# Editing a helical minibinder against an actinomycete receiver domain

The site on this cyclic-phosphate processing receiver domain-containing protein from Actinomycetes mixes aromatic and aliphatic side chains with charged and polar ones. A binder must cover the nonpolar surface without burying polar groups that have no partner.

Target sequence: MQQPSPEPTPVILAIDDLRALPRATRLARTSREGVQLLQEHQHIFIDELWLDHDLGGDDSIMPVVTLLEEAAFYGHPFQIGTVYVHSANPIGAETVVRSLSHWKYRVRRAATQ

The starting design, an 80-residue minibinder: QNEEDLTEEEKERKRILGEIIDILVKQIEAYFKKIRKLNKKKEENGSSEEKEKIQEEIEENKEIVQEIVDLRQEVFDLLQ

Folding the sequences together gives this model.
């Protein structure tokens, strides 16, 4: 019989300029901070990655998307349970979803409510 | 609703724009590969002068990647 094991604390990263995500273990407010945050986790399993396309001014999530795509291209994708895309920008959400899903990341739109 | 509002021209336009997005994604992939090859070439060269030239090319290709990403956003805007 399997023994119950303690559940590890999930690694939940959020990259969002405005929203608070109380469950996030780390939060980045800009794409630059988001890239640095992901690079710190290149060898760490990420249970959830929450992405907003628009990060204020002309800043967007696309540099993070580019980093994820590049990693996957070279055969070493970031180890992510699920990427959640929560954006009021439907075109931006579509871009993130389609680009990352191509690289076999599990991506869901968090569009409800 | 409004599938009846989509002309054959509008349907073809959306299809073509989707194909353009696919091309842009592939271009981004090609430039990632090019940059990686340039980084490898830079590591293999002993000459400081050659390394600087390779670095300039890497920076130019990073700018091209960013332009392709921005173009992809514009293509998605055209889908509306």
């Amino acid at each position: 019989m399997q023994q119950p094991s303690p559940e590890p604390t999930p690694v939940i990263l959020a990259i969002d300029d405005l929203r608070a995500l109380p469950r996030a273990t780390r939060l980045a407010r800009t794409s630059r901070e988001g890239v640095q945050l992901l690079q710190e986790h290149q060898h760490i399993f990420i249970d959830e990655l929450w992405l907003d396309h628009d990060l204020g001014g002309d800043d967007s999530i696309m540099p993070v998307v580019t980093l994820l795509e590049e990693a996957a291209f070279y055969g070493h994708p970031f180890q992510i349970g699920t990427v959640y895309v929560h954006s009021a920008n439907p075109i931006g959400a579509e871009t993130v979803v389609r680009s990352l899903s191509h690289w076999k990341y599990r991506v869901r739109r968090a569009a409800t409510q | 609703q409004n599938e009846e509002d989509l002309t054959e021209e509008e349907k073809e336009r959306k299809r073509i724009l989707g194909e353009i997005i696919d091309i842009l994604v592939k271009q981004i992939e090609a430039y990632f590969k090019k940059i990686r090859k340039l980084n490898k070439k830079k590591e293999e060269n002993g000459s400081s002068e050659e390394k600087e030239k390779i670095q300039e090319e890497i920076e130019e290709n990073k700018e091209i990647v960013q332009e392709i990403v921005d173009l992809r956003q514009e293509v998605f805007d055209l889908l509306q």

All structures and outcomes here were computed, and none was measured in an assay. Each trial was compared with the parent, the best design up to that point. Edited residues always belong to the binder. The starting design could not be placed reliably on the target, so it had no contacts to interpret.

## The two helices and the chain ends

Trial 1 put tyrosine in place of both Phe32 and Arg36 in helix 1, and it scored below the parent. The edits added a hydroxyl to one ring and exchanged a positive charge for another ring. Neither design had a dependable binding mode, so contacts could not explain the loss.

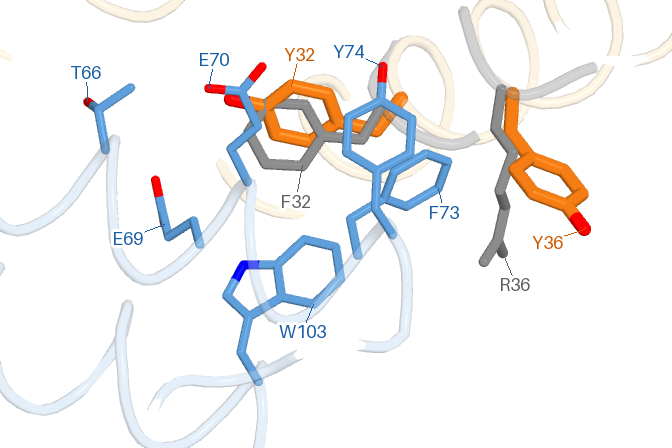
Tyr32 and Tyr36 with target Glu70, Phe73, Tyr74 and Trp103, the old binder overlaid on the new pose; in close-ups, old side chains are gray, new ones orange and target residues blue. The close-ups each come from a single predicted structure, whose polar contacts are dashed; a bond that most other predictions lack is treated as absent in the text.

In trial 2, isoleucine in place of Phe76 in helix 2 and asparagine in place of the terminal Gln80 were predicted to be neutral. Both side chains shrank while keeping their nonpolar or polar character, and the placement stayed uncertain.

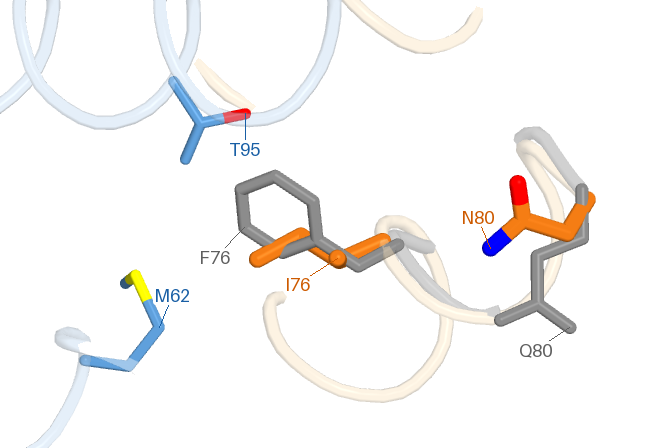
Ile76 and Asn80 overlaid on the old binder, with target Met62 and Thr95.

Trial 3 placed asparagine at Gln1 and leucine at Gln73, and scored about level with the parent. Exchanging an amide for a hydrocarbon on helix 2 did not settle the binder on the target.

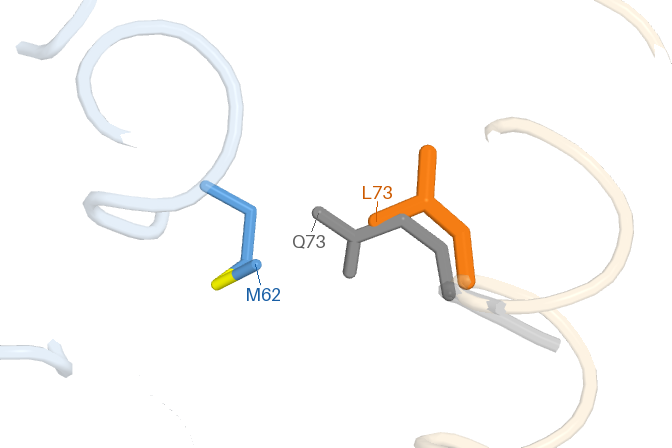
Leucine in place of Gln73, in overlay, with target Met62.

## Position 29 and the face of helix 2

Glutamine in place of Glu29 and glutamate in place of Arg72, tested in trial 4, were disfavored by the calculation. Helix 1 lost a negative charge and a charge on helix 2 was reversed, but no trustworthy contacts showed which mattered.

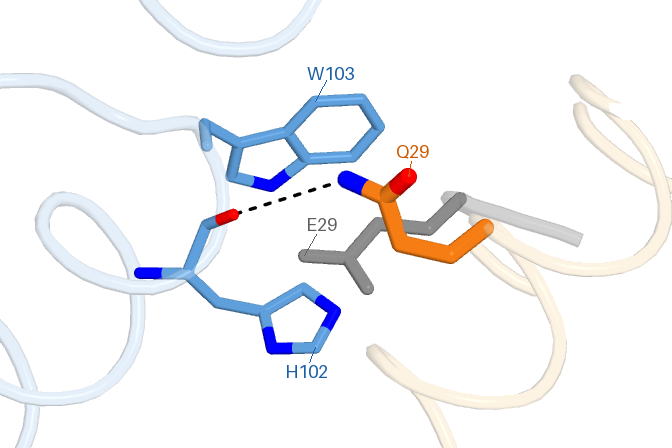
Glutamine in place of Glu29, in overlay, with target His102 and Trp103.

Trial 5 combined glutamine in place of Glu29 with isoleucine in place of Phe76, and the result was essentially unchanged. This model did yield contacts: Gln29 lay against target Glu69 and formed a hydrogen bond with it, while Ile76 only grazed target Met62. An amide can donate a hydrogen bond to a carboxylate, but this arrangement brought no predicted advantage.

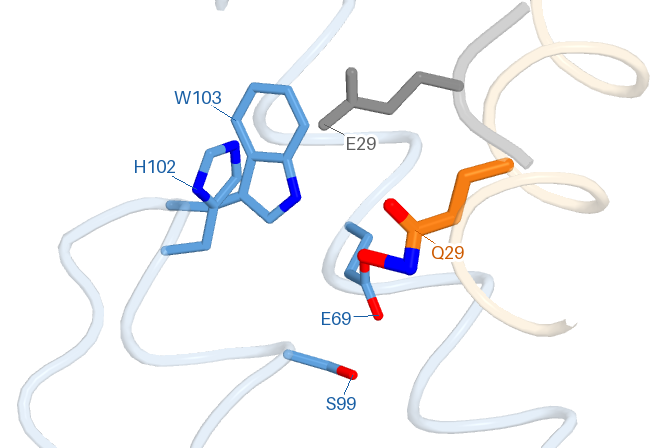
Glutamine in place of Glu29, with target Glu69, Ser99, His102 and Trp103.

With asparagine in place of Glu29 and glutamate in place of Gln73, trial 6 was predicted to be neutral. In effect, a negative charge moved from helix 1 to helix 2, and the binding mode remained unresolved.

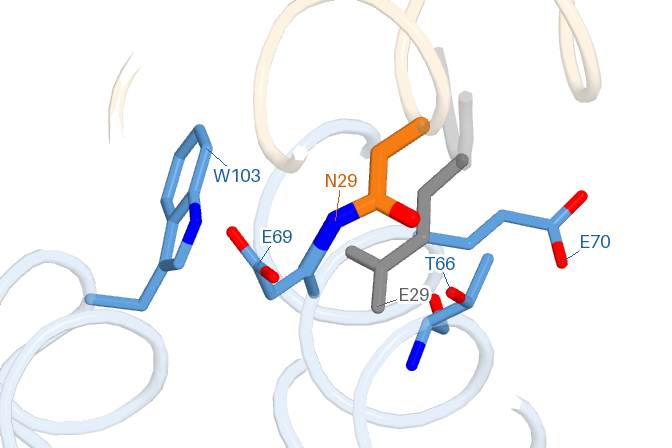
Asparagine in place of Glu29, in overlay, with target Thr66, Glu69, Glu70 and Trp103.

Trial 7 introduced isoleucine in place of Arg36 and asparagine in place of Arg72, and the modelled interface deteriorated. Two long, positive side chains gave way to shorter, uncharged ones, with no reliable contacts to separate their effects.

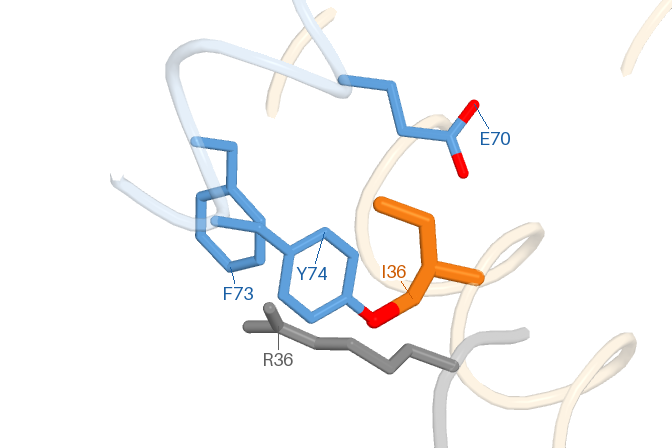
Isoleucine in place of Arg36, with target Glu70, Phe73 and Tyr74.

Histidine in place of Glu29 and valine in place of Gln80 made no appreciable difference in trial 8. Position 29 had now accepted two amides and an imidazole in neutral pairs, although tolerance in a poorly placed binder says little about fit.

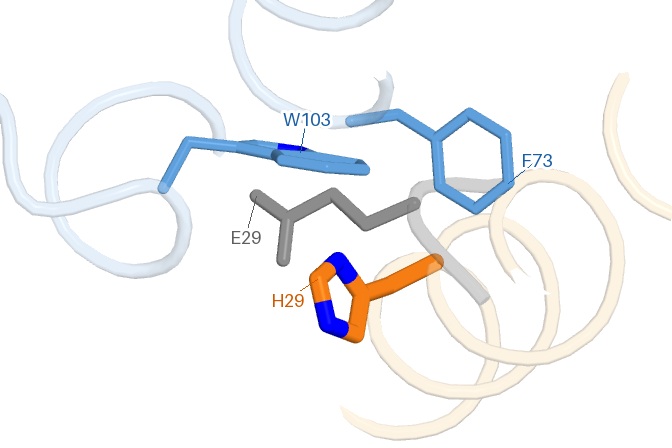
Histidine in place of Glu29, in overlay, with target Phe73 and Trp103.

## The aromatic positions 32 and 76

In trial 9, methionine in place of Arg36 and tyrosine in place of Phe76 scored below the parent. Position 36 became nonpolar and the ring at 76 gained a hydroxyl. The model was too uncertain to indicate a cause.

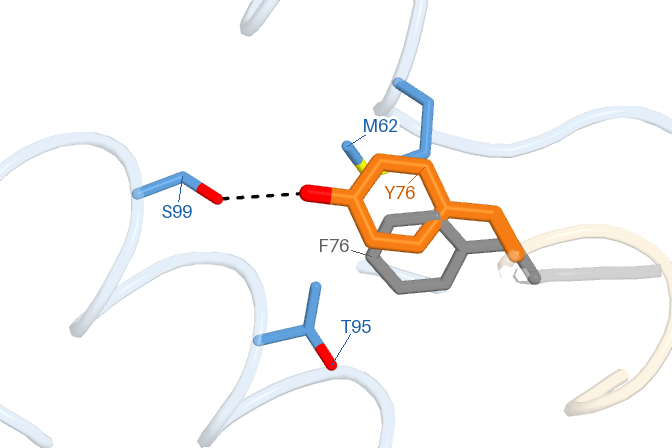
Tyrosine in place of Phe76, in overlay, with target Met62, Thr95 and Ser99.

Trial 10 put arginine in place of Phe32 and isoleucine in place of Asp77, a pair predicted to be deleterious. Replacing a ring with a charge may have removed useful nonpolar surface, but no credible pose supported that inference.

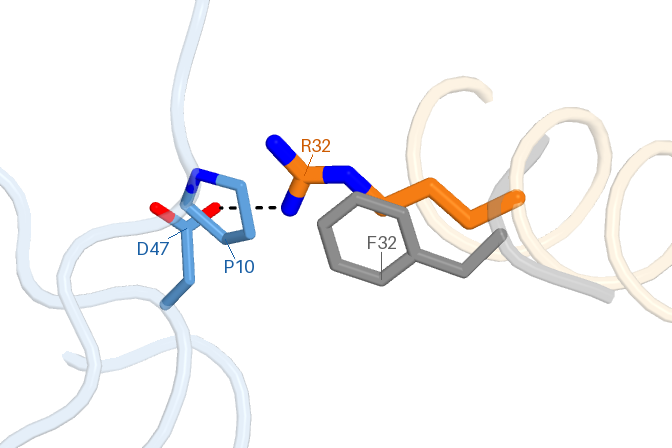
Arginine in place of Phe32, in overlay, with target Pro10 and Asp47.

The calculation disfavored trial 11, which carried tyrosine in place of Phe76 and glutamine in place of Asp77. Tyr76 had now appeared in two losing pairs, suggesting a poor fit for the larger, more polar ring, though contacts again offered no explanation.

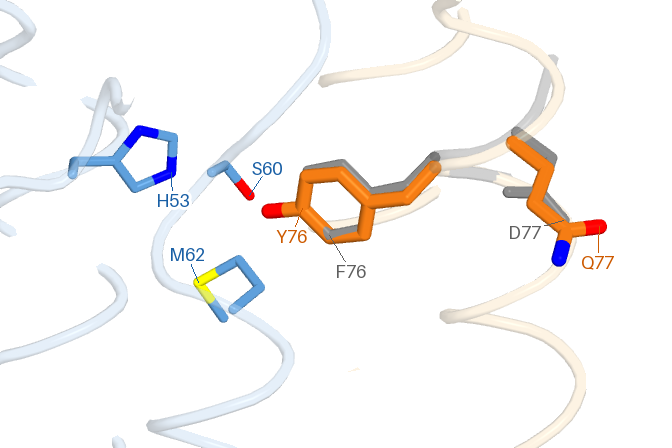
Tyr76 and Gln77 overlaid on the old binder, with target His53, Ser60 and Met62.

For trial 12, proline took the place of Lys33 and valine that of Phe76, and the modelled interface deteriorated. Proline lacks the backbone amide hydrogen that a helix needs and may have distorted helix 1. With no settled pose, valine could not be judged separately.

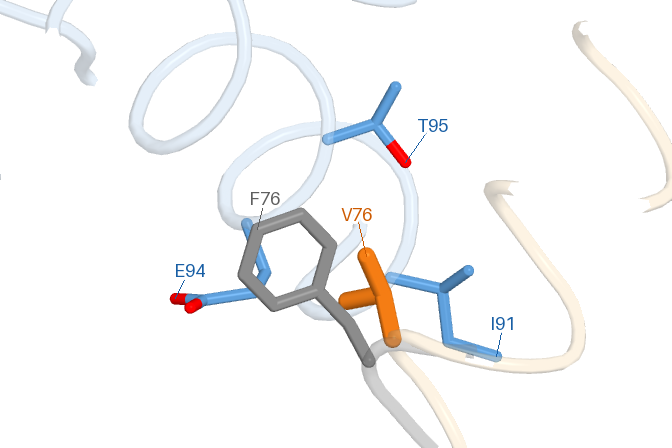
Valine in place of Phe76, in overlay, with target Ile91, Glu94 and Thr95.

Proline in place of Phe32 and isoleucine in place of Arg36 left trial 13 scoring below the parent. Helix disruption was plausible, as was the cost of losing the ring, but the placement was too doubtful to distinguish them.

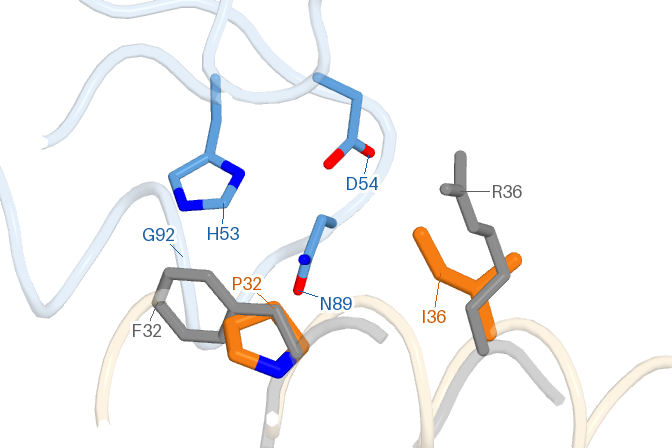
Pro32 and Ile36 overlaid on the old binder, with target His53, Asp54, Asn89 and Gly92.

## Position 72 and the middle of helix 1

Trial 14 paired glutamine in place of Glu29 with lysine in place of Arg72 and was predicted to be neutral. It differed from the disfavored trial 4 only in having lysine rather than glutamate at 72. Although neither had a reliable pose, the comparison suggested a preference for positive charge there.

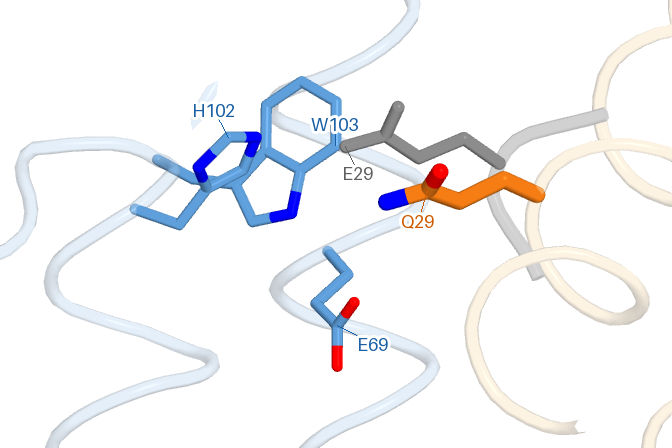
Glutamine in place of Glu29, with target Glu69, His102 and Trp103.

In trial 15, isoleucine in place of Arg72 and arginine in place of Gln73 were disfavored. No contacts could be assigned, but a positive charge one residue along evidently did not rescue the design.

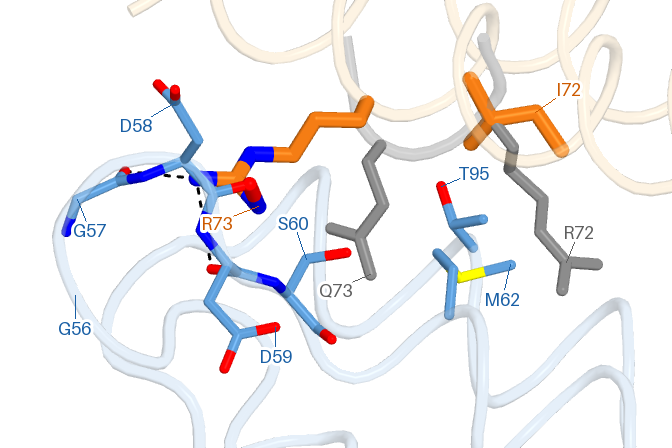
Ile72 and Arg73 overlaid on the old binder, with target Asp58, Asp59, Ser60, Met62 and Thr95.

Leucine in place of Val25 and lysine in place of Phe32, in trial 16, were predicted to be deleterious. The binding mode stayed undefined. Every replacement of Phe32 had now accompanied a loss, always alongside a second edit.

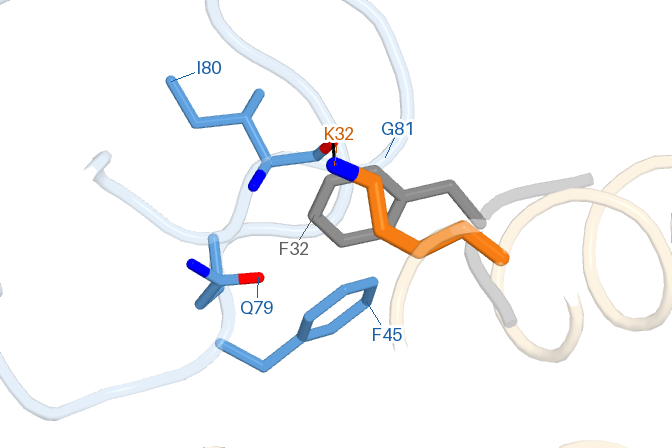
Lysine in place of Phe32, in overlay, with target Phe45, Gln79, Ile80 and Gly81.

Trial 17 placed alanine at Val65 and isoleucine at Arg72, both in helix 2, and scored below the parent. It gave no dependable contacts, but fitted the pattern that designs lacking a positive charge at 72 fared worse.

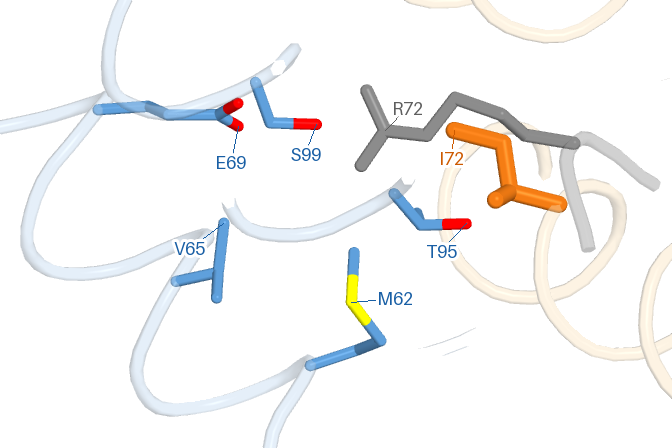
Isoleucine in place of Arg72, with target Met62, Val65, Glu69, Thr95 and Ser99.

## Positions 36 and 76 on the target's helical face

With glutamine in place of Arg36 and isoleucine in place of Phe76, trial 18 scored far above the parent and replaced it. Where the parent had no defined contacts, Gln36 now rested on target Phe73, and Ile76 nestled among target His53, Met62, Ile91 and Thr95. A compact, branched hydrocarbon plausibly suited this largely nonpolar patch. Ile76 had been neutral with other partners in trials 2 and 5, however, and Gln36 was never tested alone, so the gain belonged to the pair.

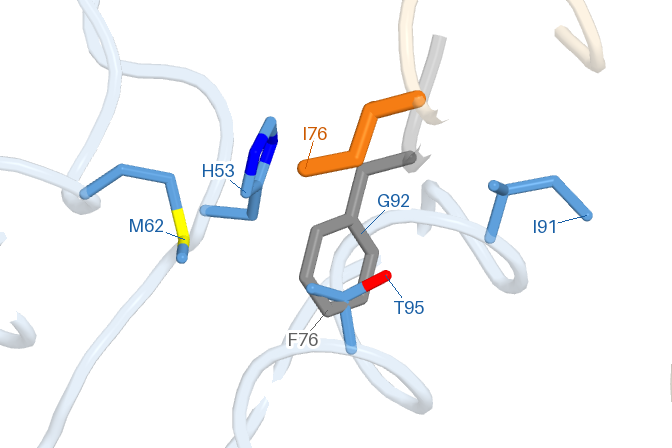
Isoleucine in place of Phe76, in overlay, with target His53, Met62, Ile91, Gly92 and Thr95.

Trial 19 built on this parent with phenylalanine in place of Gln36 and glycine in place of Ser48 in helix 2, and the modelled interface improved. Gln36 had touched only target Phe73, whereas Phe36 lay against both Phe73 and Tyr74. Ile76 also gained contact with target Gly92. Position 48 had no consistent target contact before or after, so added aromatic packing was the likelier cause, though it was not isolated. Tyrosine, isoleucine and methionine at 36 had appeared in losing pairs, all without Ile76, so a nonpolar or aromatic side chain there did not guarantee a gain. Both edits were kept.

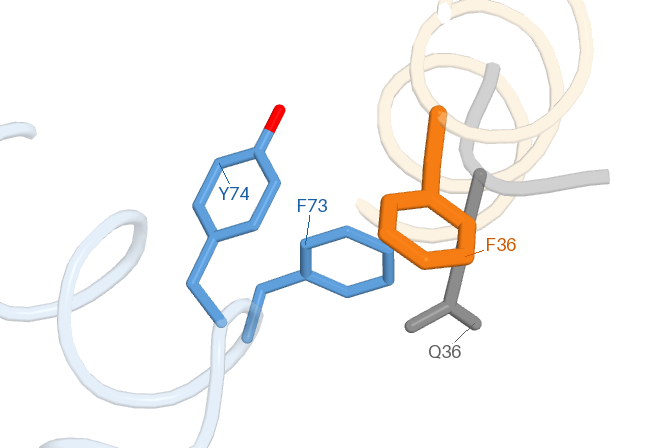
Phenylalanine in place of Gln36, with target Phe73 and Tyr74.

## The complete interface

The best design came from trial 19 and differed from the start by Phe36, Gly48 and Ile76. It scored far above the starting design, and its interface was predicted with confidence.

Its sequence: QNEEDLTEEEKERKRILGEIIDILVKQIEAYFKKIFKLNKKKEENGSGEEKEKIQEEIEENKEIVQEIVDLRQEVIDLLQ

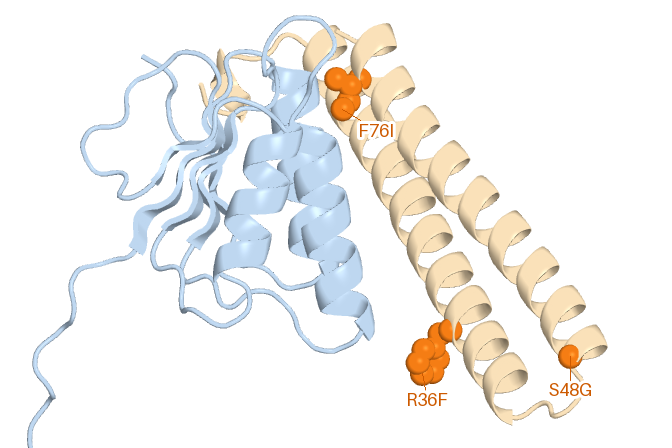
The whole final complex, with the target pale blue, the binder pale orange and side chains that differ from the start as orange spheres.

## What this target wants from a binder

The predictions favor aromatic side chains on helix 1 against the target's aromatic residues. Binder Phe32 contacted target Glu70, Phe73 and Trp103, while binder Phe36 covered target Phe73 and Tyr74, and binder Lys33 also leaned on that Phe73. Aliphatic residues extended the surface, with binder Leu17 on target Ile91 and Glu94, binder Ile21 on target Thr95, and binder Val25 on target Ser99, His102 and Trp103.

On helix 2, the predictions favor isoleucine at 76, between target His53, Met62, Ile91, Gly92 and Thr95, and a long, positive side chain at 72. Binder Arg72 formed a salt bridge with target Glu69, hydrogen bonded to target Thr66 and Ser99, and lay along target Met62 and Thr95, which may explain why only lysine replaced it without loss. Binder Leu79 added packing on target Ile91.

Polar partners completed the modelled interface. Binder Asp22 formed a salt bridge with target Arg98, and binder Glu29, Gln73 and Gln80 hydrogen bonded to target His102, Ser60 and Asn89, respectively. Those last three positions tolerated some edits, but only before the pose was established.

On the evidence of paired edits, the calculation disfavors replacing Phe32, removing the positive charge at 72, putting tyrosine at 76 and introducing proline into helix 1.